# Designing a minibinder for a DUF4178 domain-containing protein

Target, a DUF4178 domain-containing protein: MRYKIGDQVKVRRDLVVGRDYNGYTFLSEMEKCRGKILFVFDYIEGGYKLTNAPITWTEEMFETLDVKGLNSLENGMTCELRDGVICKLLENGYGTYFLHKNGILSTDLDEEYYDDLTSRSDSDNDIMKISVSDNPFDFTHGAIIWEREEAVEMTLDEIEEALGYKVKIVGS

Starting binder: SELTEAEKAALRAQKAEELQIMINFAENEKKKMPDDIKKQIQDLIDGLKEAAKNAGDDFAALDEILKDAYDKLIKILAQ

Structure prediction before any mutation:
């Protein structure tokens, strides 16, 4: 299952009543949910149950929000940087920028970021987490849709404590 | 269904912060614009402040007011 219980999903705006979406039909009772962000509540055979929403949903009924690079970023997304700063993505006629809590747009992402969402100039500015939000002035995270995975530096003692037995590093 | 006074106070603070961020954003963008656009943005800011004041603790109305003002500002900036 692509989505986990507690995840937020956005329902596609273009769903058609009576049409099949991966084995489940979009019904008239569901149409009020078009464009809404809802929580995954439970799983059912090949589908999802959403909070405050009827019937059964499939991932074909959701907007596919795969963050694969800079071009996947959308207006209003909430980004958390490595140093803990929270920014909002804002796309205007000049480019894609961070909106900060003080109301200033800064950092042209097309110029300042690599496609893997790391900063060209300062690793403290690497994007670490992204969530979907429909409120560009709410700097809290919704459900995380992307999170950077990095190796954790550990001493041998720390590794052994986490594993619960001794290990020996071999090779070199 | 029922919000406690603590929950209402937290929501008031959150909506006030969101409103202030929007106003700051509009003010900062206004500085970059020609005089006729500056006036449009100032009118938007003034209208936003008045509408938010009139909404009081109607948090759903505040959300709609903020979204409408943001959508209007983006349209003004795109011309």
């Amino acid at each position: 299952m692509r989505y986990k219980i507690g995840d937020q999903v956005k329902v596609r705006r273009d769903l058609v009543v009576g049409r099949d979406y991966n084995g489940y039909t979009f019904l008239s009772e569901m149409e009020k949910c078009r464009g809404k962000i809802l929580f995954v509540f439970d799983y059912i055979e090949g589908g999802y149950k959403l909070t405050n929403a009827p019937i059964t949903w499939t991932e074909e009924m959701f907007e596919t929000l795969d963050v694969k690079g800079l071009n996947s970023l959308e207006n209003g997304m909430t980004c958390e940087l490595r140093d803990g700063v929270i920014c909002k993505l804002l796309e205007n006629g000049y480019g894609t920028y961070f909106l900060h809590k003080n109301g200033i747009l800064s950092t042209d992402l097309d110029e300042e970021y690599y496609d893997d969402l790391t900063s060209r100039s300062d690793s403290d500015n690497d994007i670490m987490k992204i969530s979907v939000s429909d409120n560009p002035f709410d700097f809290t995270h919704g459900a995380i849709i992307w999170e950077r995975e990095e190796a954790v530096e550990m001493t041998l003692d720390e590794i052994e404590e986490a594993l619960g037995y001794k290990v020996k590093i071999v090779g070199s | 269904s029922e919000l406690t006074e603590a929950e209402k106070a937290a929501l008031r603070a959150q909506k006030a912060e969101e409103l202030q961020i929007m106003i700051n954003f509009a003010e900062n963008e206004k500085k970059k614009m020609p005089d006729d656009i500056k006036k449009q943005i100032q009118d938007l800011i003034d209208g936003l402040k008045e509408a938010a004041k009139n909404a009081g603790d109607d948090f759903a109305a505040l959300d709609e007011i903020l979204k409408d003002a943001y959508d209007k500002l983006i349209k003004i900036l795109a011309q």

Every structure and outcome here comes from computational prediction, not from laboratory measurement.

## Design 1: L66M and Y70W

Together, L66M and Y70W in the binder's helix 3 were predicted to disfavor binding relative to the starting design, the current lead. L66 had rested against target F137, while Y70 had hydrogen-bonded to target N75 and lain against L90, P136 and F137. The variant could not be placed reliably, so neither substitution could be singled out.

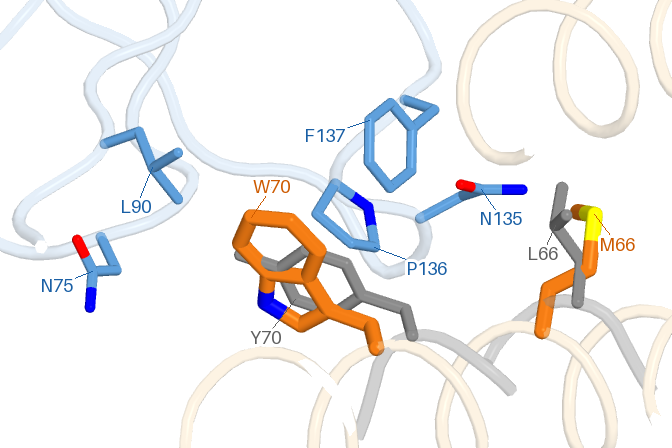
L66M and Y70W near target N75, L90, P136 and F137, with old side chains gray, new ones orange and target residues blue. These views use one predicted model apiece and draw its polar contacts as dashes; the discussion ignores those that don't recur across predictions.

## Design 2: E29A

Carrying E29A in helix 1, the binder was probably weaker than the current lead. E29 had only grazed target L105, and alanine made no lasting contact. Binder N24 gained a hydrogen bond to the target's N102 backbone, but Y70 lost its bond to target N75. The local contacts did not explain the decline.

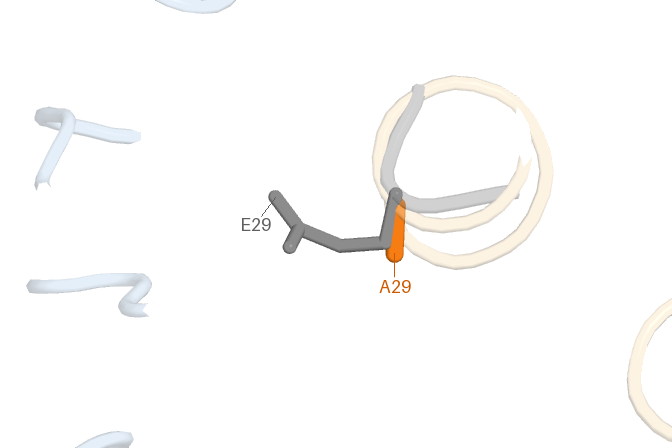
E29A, with the old binder overlaid on the new pose and no target residue near enough to draw.

## Design 3: Y70W

With Y70W alone, the binder was expected to bind less avidly. Tryptophan still covered target L90, P136 and F137, but the hydrogen bond to N75 disappeared, as did binder F25's contact with target F137. The site seemed to prefer tyrosine's smaller ring and hydroxyl.

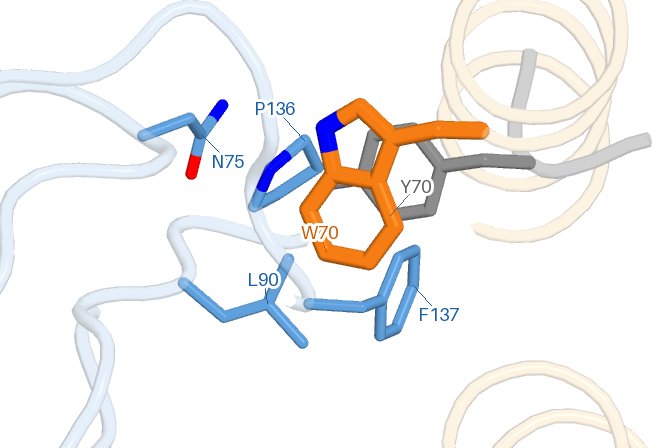
Y70W beside target N75, L90, P136 and F137.

## Design 4: F25G and Y70R

Judged against the current lead, the F25G and Y70R variant's predicted hold was far looser. F25, in helix 1, had sat among target L90, L99, G103, L105 and F137. The pair removed both aromatic rings from this largely nonpolar surface and introduced a charge, plausibly explaining why no dependable pose emerged.

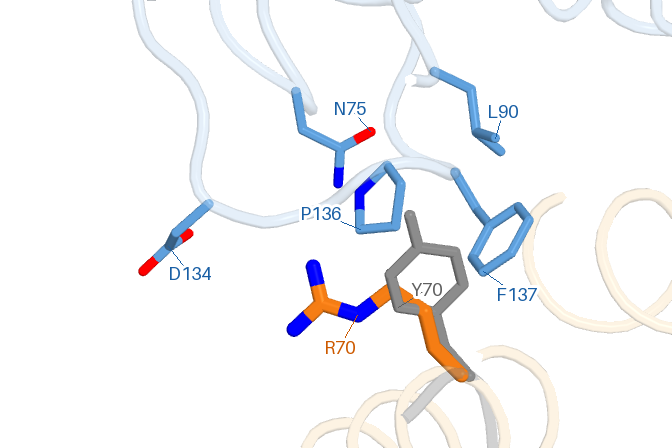
Y70R, overlaid on the earlier pose, near target N75, L90, P136 and F137.

## Design 5: F25P and N28K

F25P with N28K strongly disfavored predicted binding, leaving the complex poorly defined. Binder N28 had hydrogen-bonded to the backbone of target G103. Lysine may have been a poor replacement there, while proline removed the ring at 25 and risked distorting helix 1.

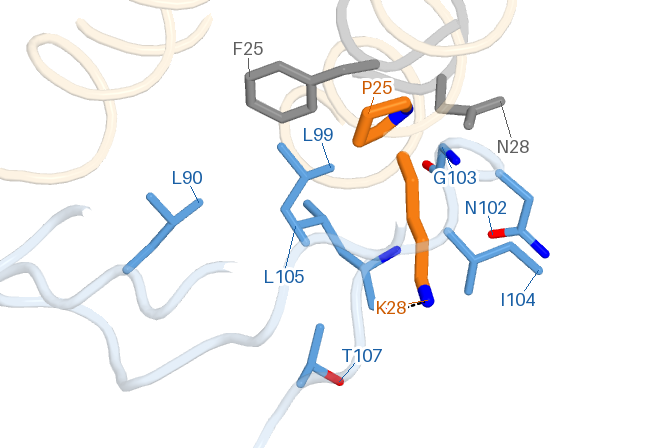
F25P and N28K near target L90, L99, G103 and L105.

## Design 6: M22F and F25K

Carrying M22F and F25K, the binder was probably much weaker, and its placement was uncertain. M22, in helix 1, had leaned on target F137. Putting lysine among the target's leucines was likely costly, but the effect of phenylalanine at 22 could not be separated.

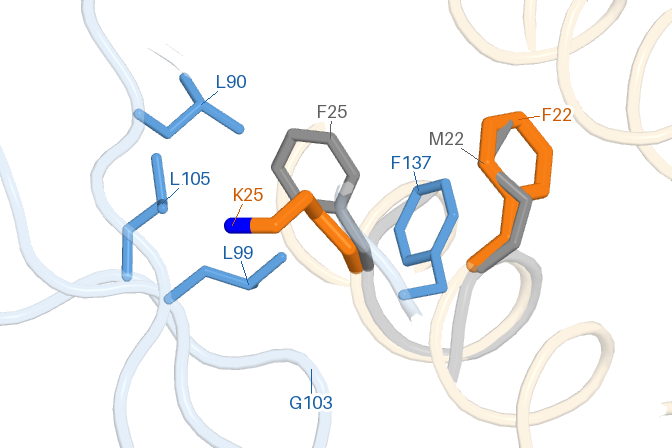
M22F and F25K, overlaid on the earlier pose, near target L90, L99, L105 and F137.

## Design 7: E18A

With E18A in helix 1, the binder was expected to bind less avidly. Glutamate had hydrogen-bonded to target N135 and touched F137 and D138, despite sharing the aspartate's charge. Alanine kept only the F137 contact, and binder Y70 lost its bond to target N75. Removing the repulsion apparently did not repay the lost interactions.

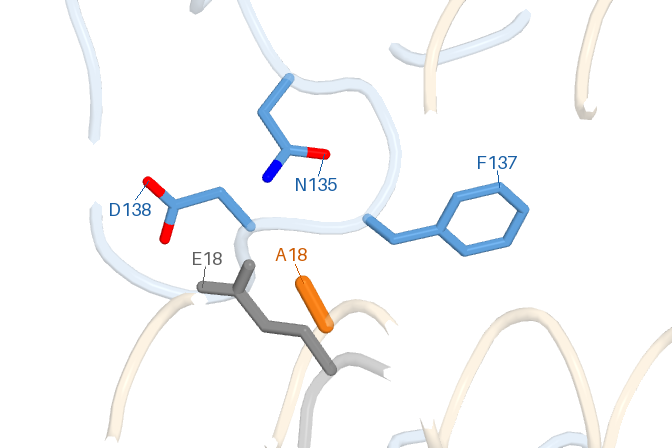
E18A beside target N135, F137 and D138.

## Design 8: I21A and F25I

The predicted hold of the I21A and F25I variant was far looser than the current lead's, with no trustworthy pose. Binder I21 had nestled against target K101, F137 and F139. Shrinking two residues one helical turn apart probably left too little nonpolar surface against the target.

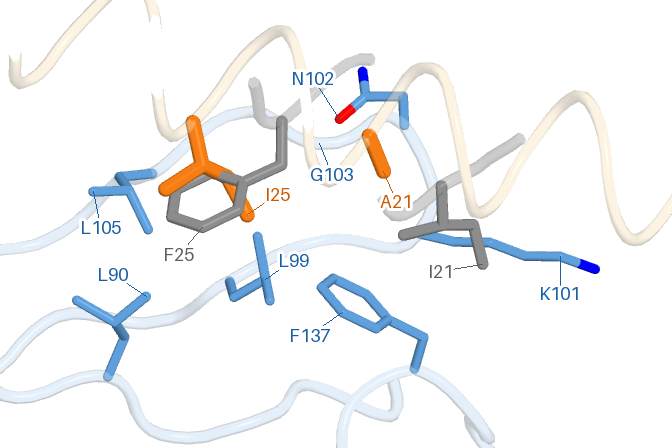
I21A and F25I near target L90, L99, K101, L105 and F137.

## Design 9: E18R and M22H

E18R with M22H was predicted to disfavor binding. Arginine formed a salt bridge with target D138 and touched N135 and F137, but lost the hydrogen bond to N135. Histidine kept methionine's contact with F137, while binder Y70 again lost its bond to target N75. Complementary charge was not enough in this pairing, although either substitution could have caused the decline.

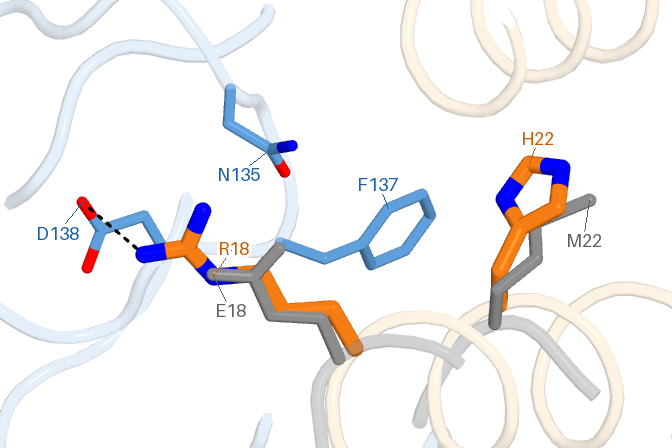
E18R and M22H beside target N135, F137 and D138.

## Design 10: E29Y

Carrying E29Y, the binder was probably far weaker than the current lead. Glutamate had merely brushed target L105, yet tyrosine left no reliable pose. Crowding was possible, but alanine had also fared worse, and the contacts did not reveal why glutamate was preferred.

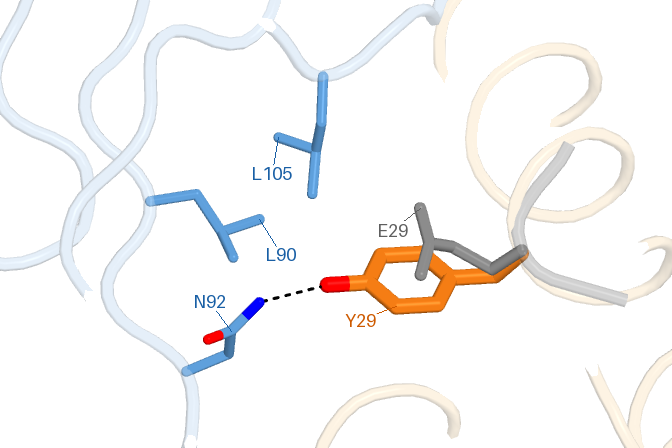
E29Y near target L90, N92 and L105.

## Design 11: E18Q and I74Y

With E18Q and I74Y, the binder was expected to bind more avidly, and it became the current lead. Glutamine preserved the hydrogen bond to target N135 and the contacts with F137 and D138, without the like-charge pairing. In helix 3, tyrosine reached target N92, where isoleucine had made no persistent contact. Either or both could have helped.

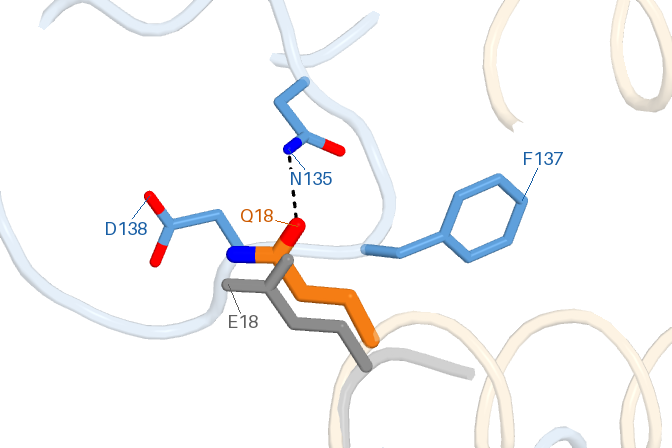
E18Q beside target N135, F137 and D138.

## Design 12: L66Y

Judged against the new lead, the L66Y variant's predicted hold was neither firmer nor looser. Neither leucine nor tyrosine consistently touched the target in this background, suggesting a peripheral position. Binder I21 traded contact with target F137 for K101. The lead kept L66.

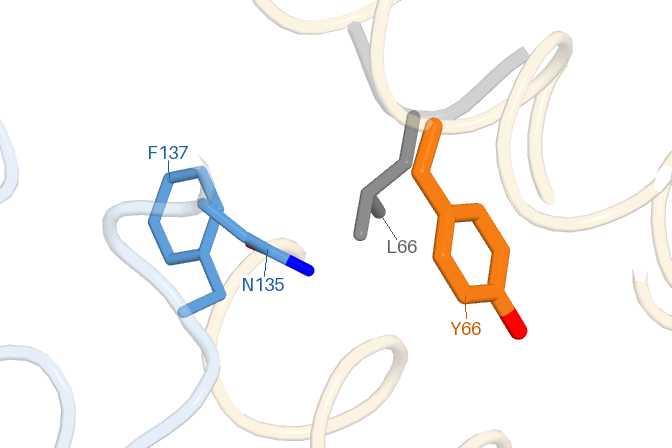
L66Y near target N135 and F137.

## Design 13: F25Y

F25Y strongly favored predicted binding and was carried forward with Q18 and Y74. Tyrosine retained phenylalanine's contacts with target L90, L99, G103, L105 and F137. Elsewhere, binder E17 gained a salt bridge to target K101, I21 shifted its contact from target F137 to K101, and Y70 hydrogen-bonded to the target's E91 backbone. The added hydroxyl had no evident bonding partner, so the gain may have reflected a subtle reseating of both helices.

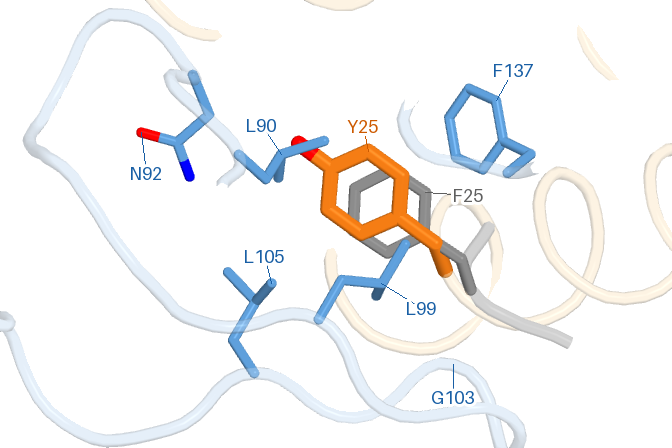
F25Y among target L90, L99, G103, L105 and F137.

## Design 14: N24T and Y25I

Carrying N24T and Y25I, the binder was probably much weaker than the current lead. Threonine, like asparagine, only skimmed target N102 and G103. Isoleucine kept target L99, G103 and F137 but no longer reached L90 or L105. Binder N28 also lost its bond to the target's G103 backbone, and Y74 its contact with target E91. The missing ring seemed the likelier cause, though it was not tested alone.

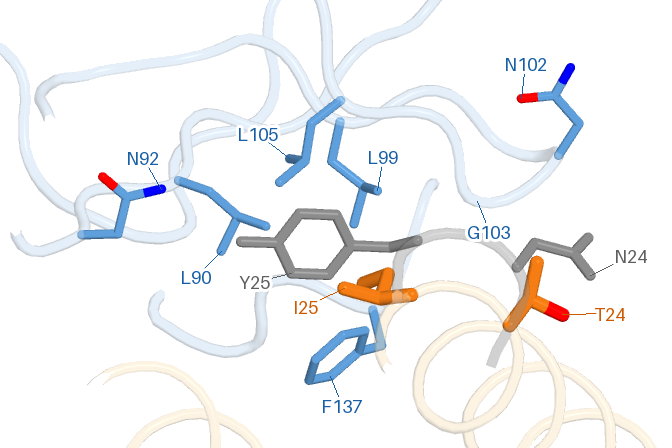
N24T and Y25I near target L90, L99, N102, G103, L105 and F137.

## Design 15: Y74L

With Y74L, the binder was expected to bind less avidly. Y74 had spread across target E91, N92 and G93, whereas leucine made no stable contact. Binder I21 regained target F137, but Y70 lost its bond to the target's E91 backbone. Tyrosine thus contributed in its own right, probably by reaching a loop that the shorter side chain missed.

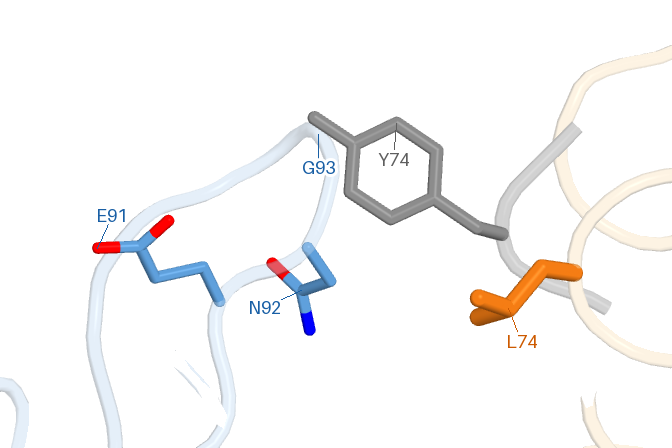
Y74L beside target E91, N92 and G93.

## Design 16: Q18E and Y25R

Against the current lead, the Q18E and Y25R variant's predicted hold was far looser, and no credible pose remained. Q18E restored a negative charge near target D138, while Y25R put a positive one on the leucine-rich patch. Since the starting design had accommodated E18, arginine was the likelier culprit.

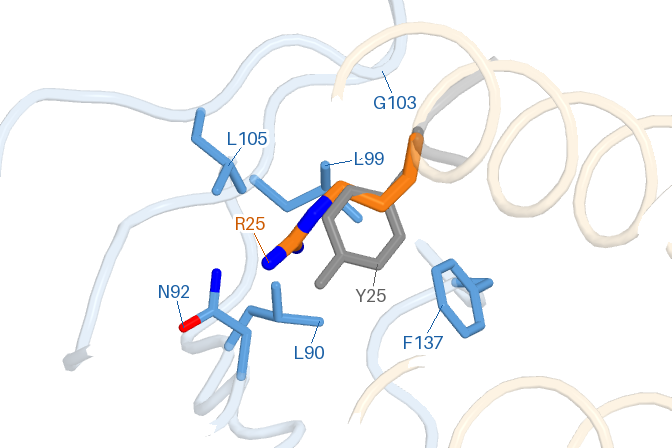
Y25R, overlaid on the earlier pose, near target L90, L99, L105 and F137.

## What the target wants from a binder

The best binder overall was design 13, carrying E18Q, F25Y and I74Y. It had a confidently modelled interface and was predicted to bind far better than the start.

Final binder: SELTEAEKAALRAQKAEQLQIMINYAENEKKKMPDDIKKQIQDLIDGLKEAAKNAGDDFAALDEILKDAYDKLYKILAQ

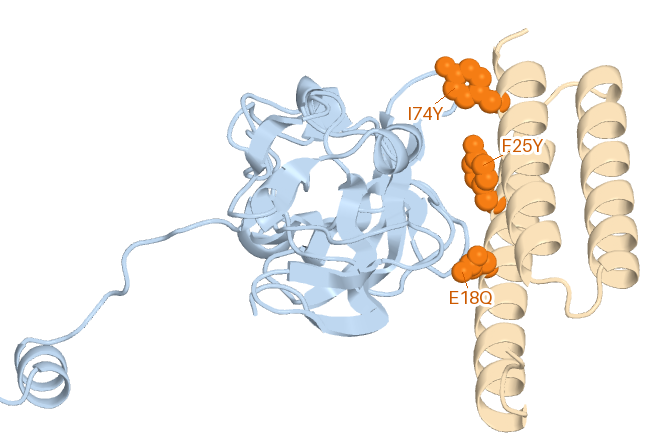
The final complex, with the target pale blue, the binder pale orange and the substituted side chains as orange spheres.

Above all, the predictions favored an aromatic ring at binder position 25, preferably tyrosine, against target strand residues L90 and L99 and loop residues G103, L105 and F137. In helix 3 they favored tyrosine at 70, combining nonpolar contact with hydrogen bonds to target N75 and the E91 backbone, and at 74, covering target E91 through G93. At 18, glutamine suited the site, bonding to target N135 without repelling D138, although its benefit was never isolated.

The best model also used nonpolar I21 against target K101 and F139, M22 against target F137, E17 paired with target K101, and N28 bonded to the target's G103 backbone. Position 66 tolerated tyrosine without benefit.

The predictions argued against alanine at 18, tryptophan at 70, leucine at 74, and alanine or tyrosine in place of E29. Every design lacking an aromatic ring at 25 fared far worse, though each also carried a second substitution.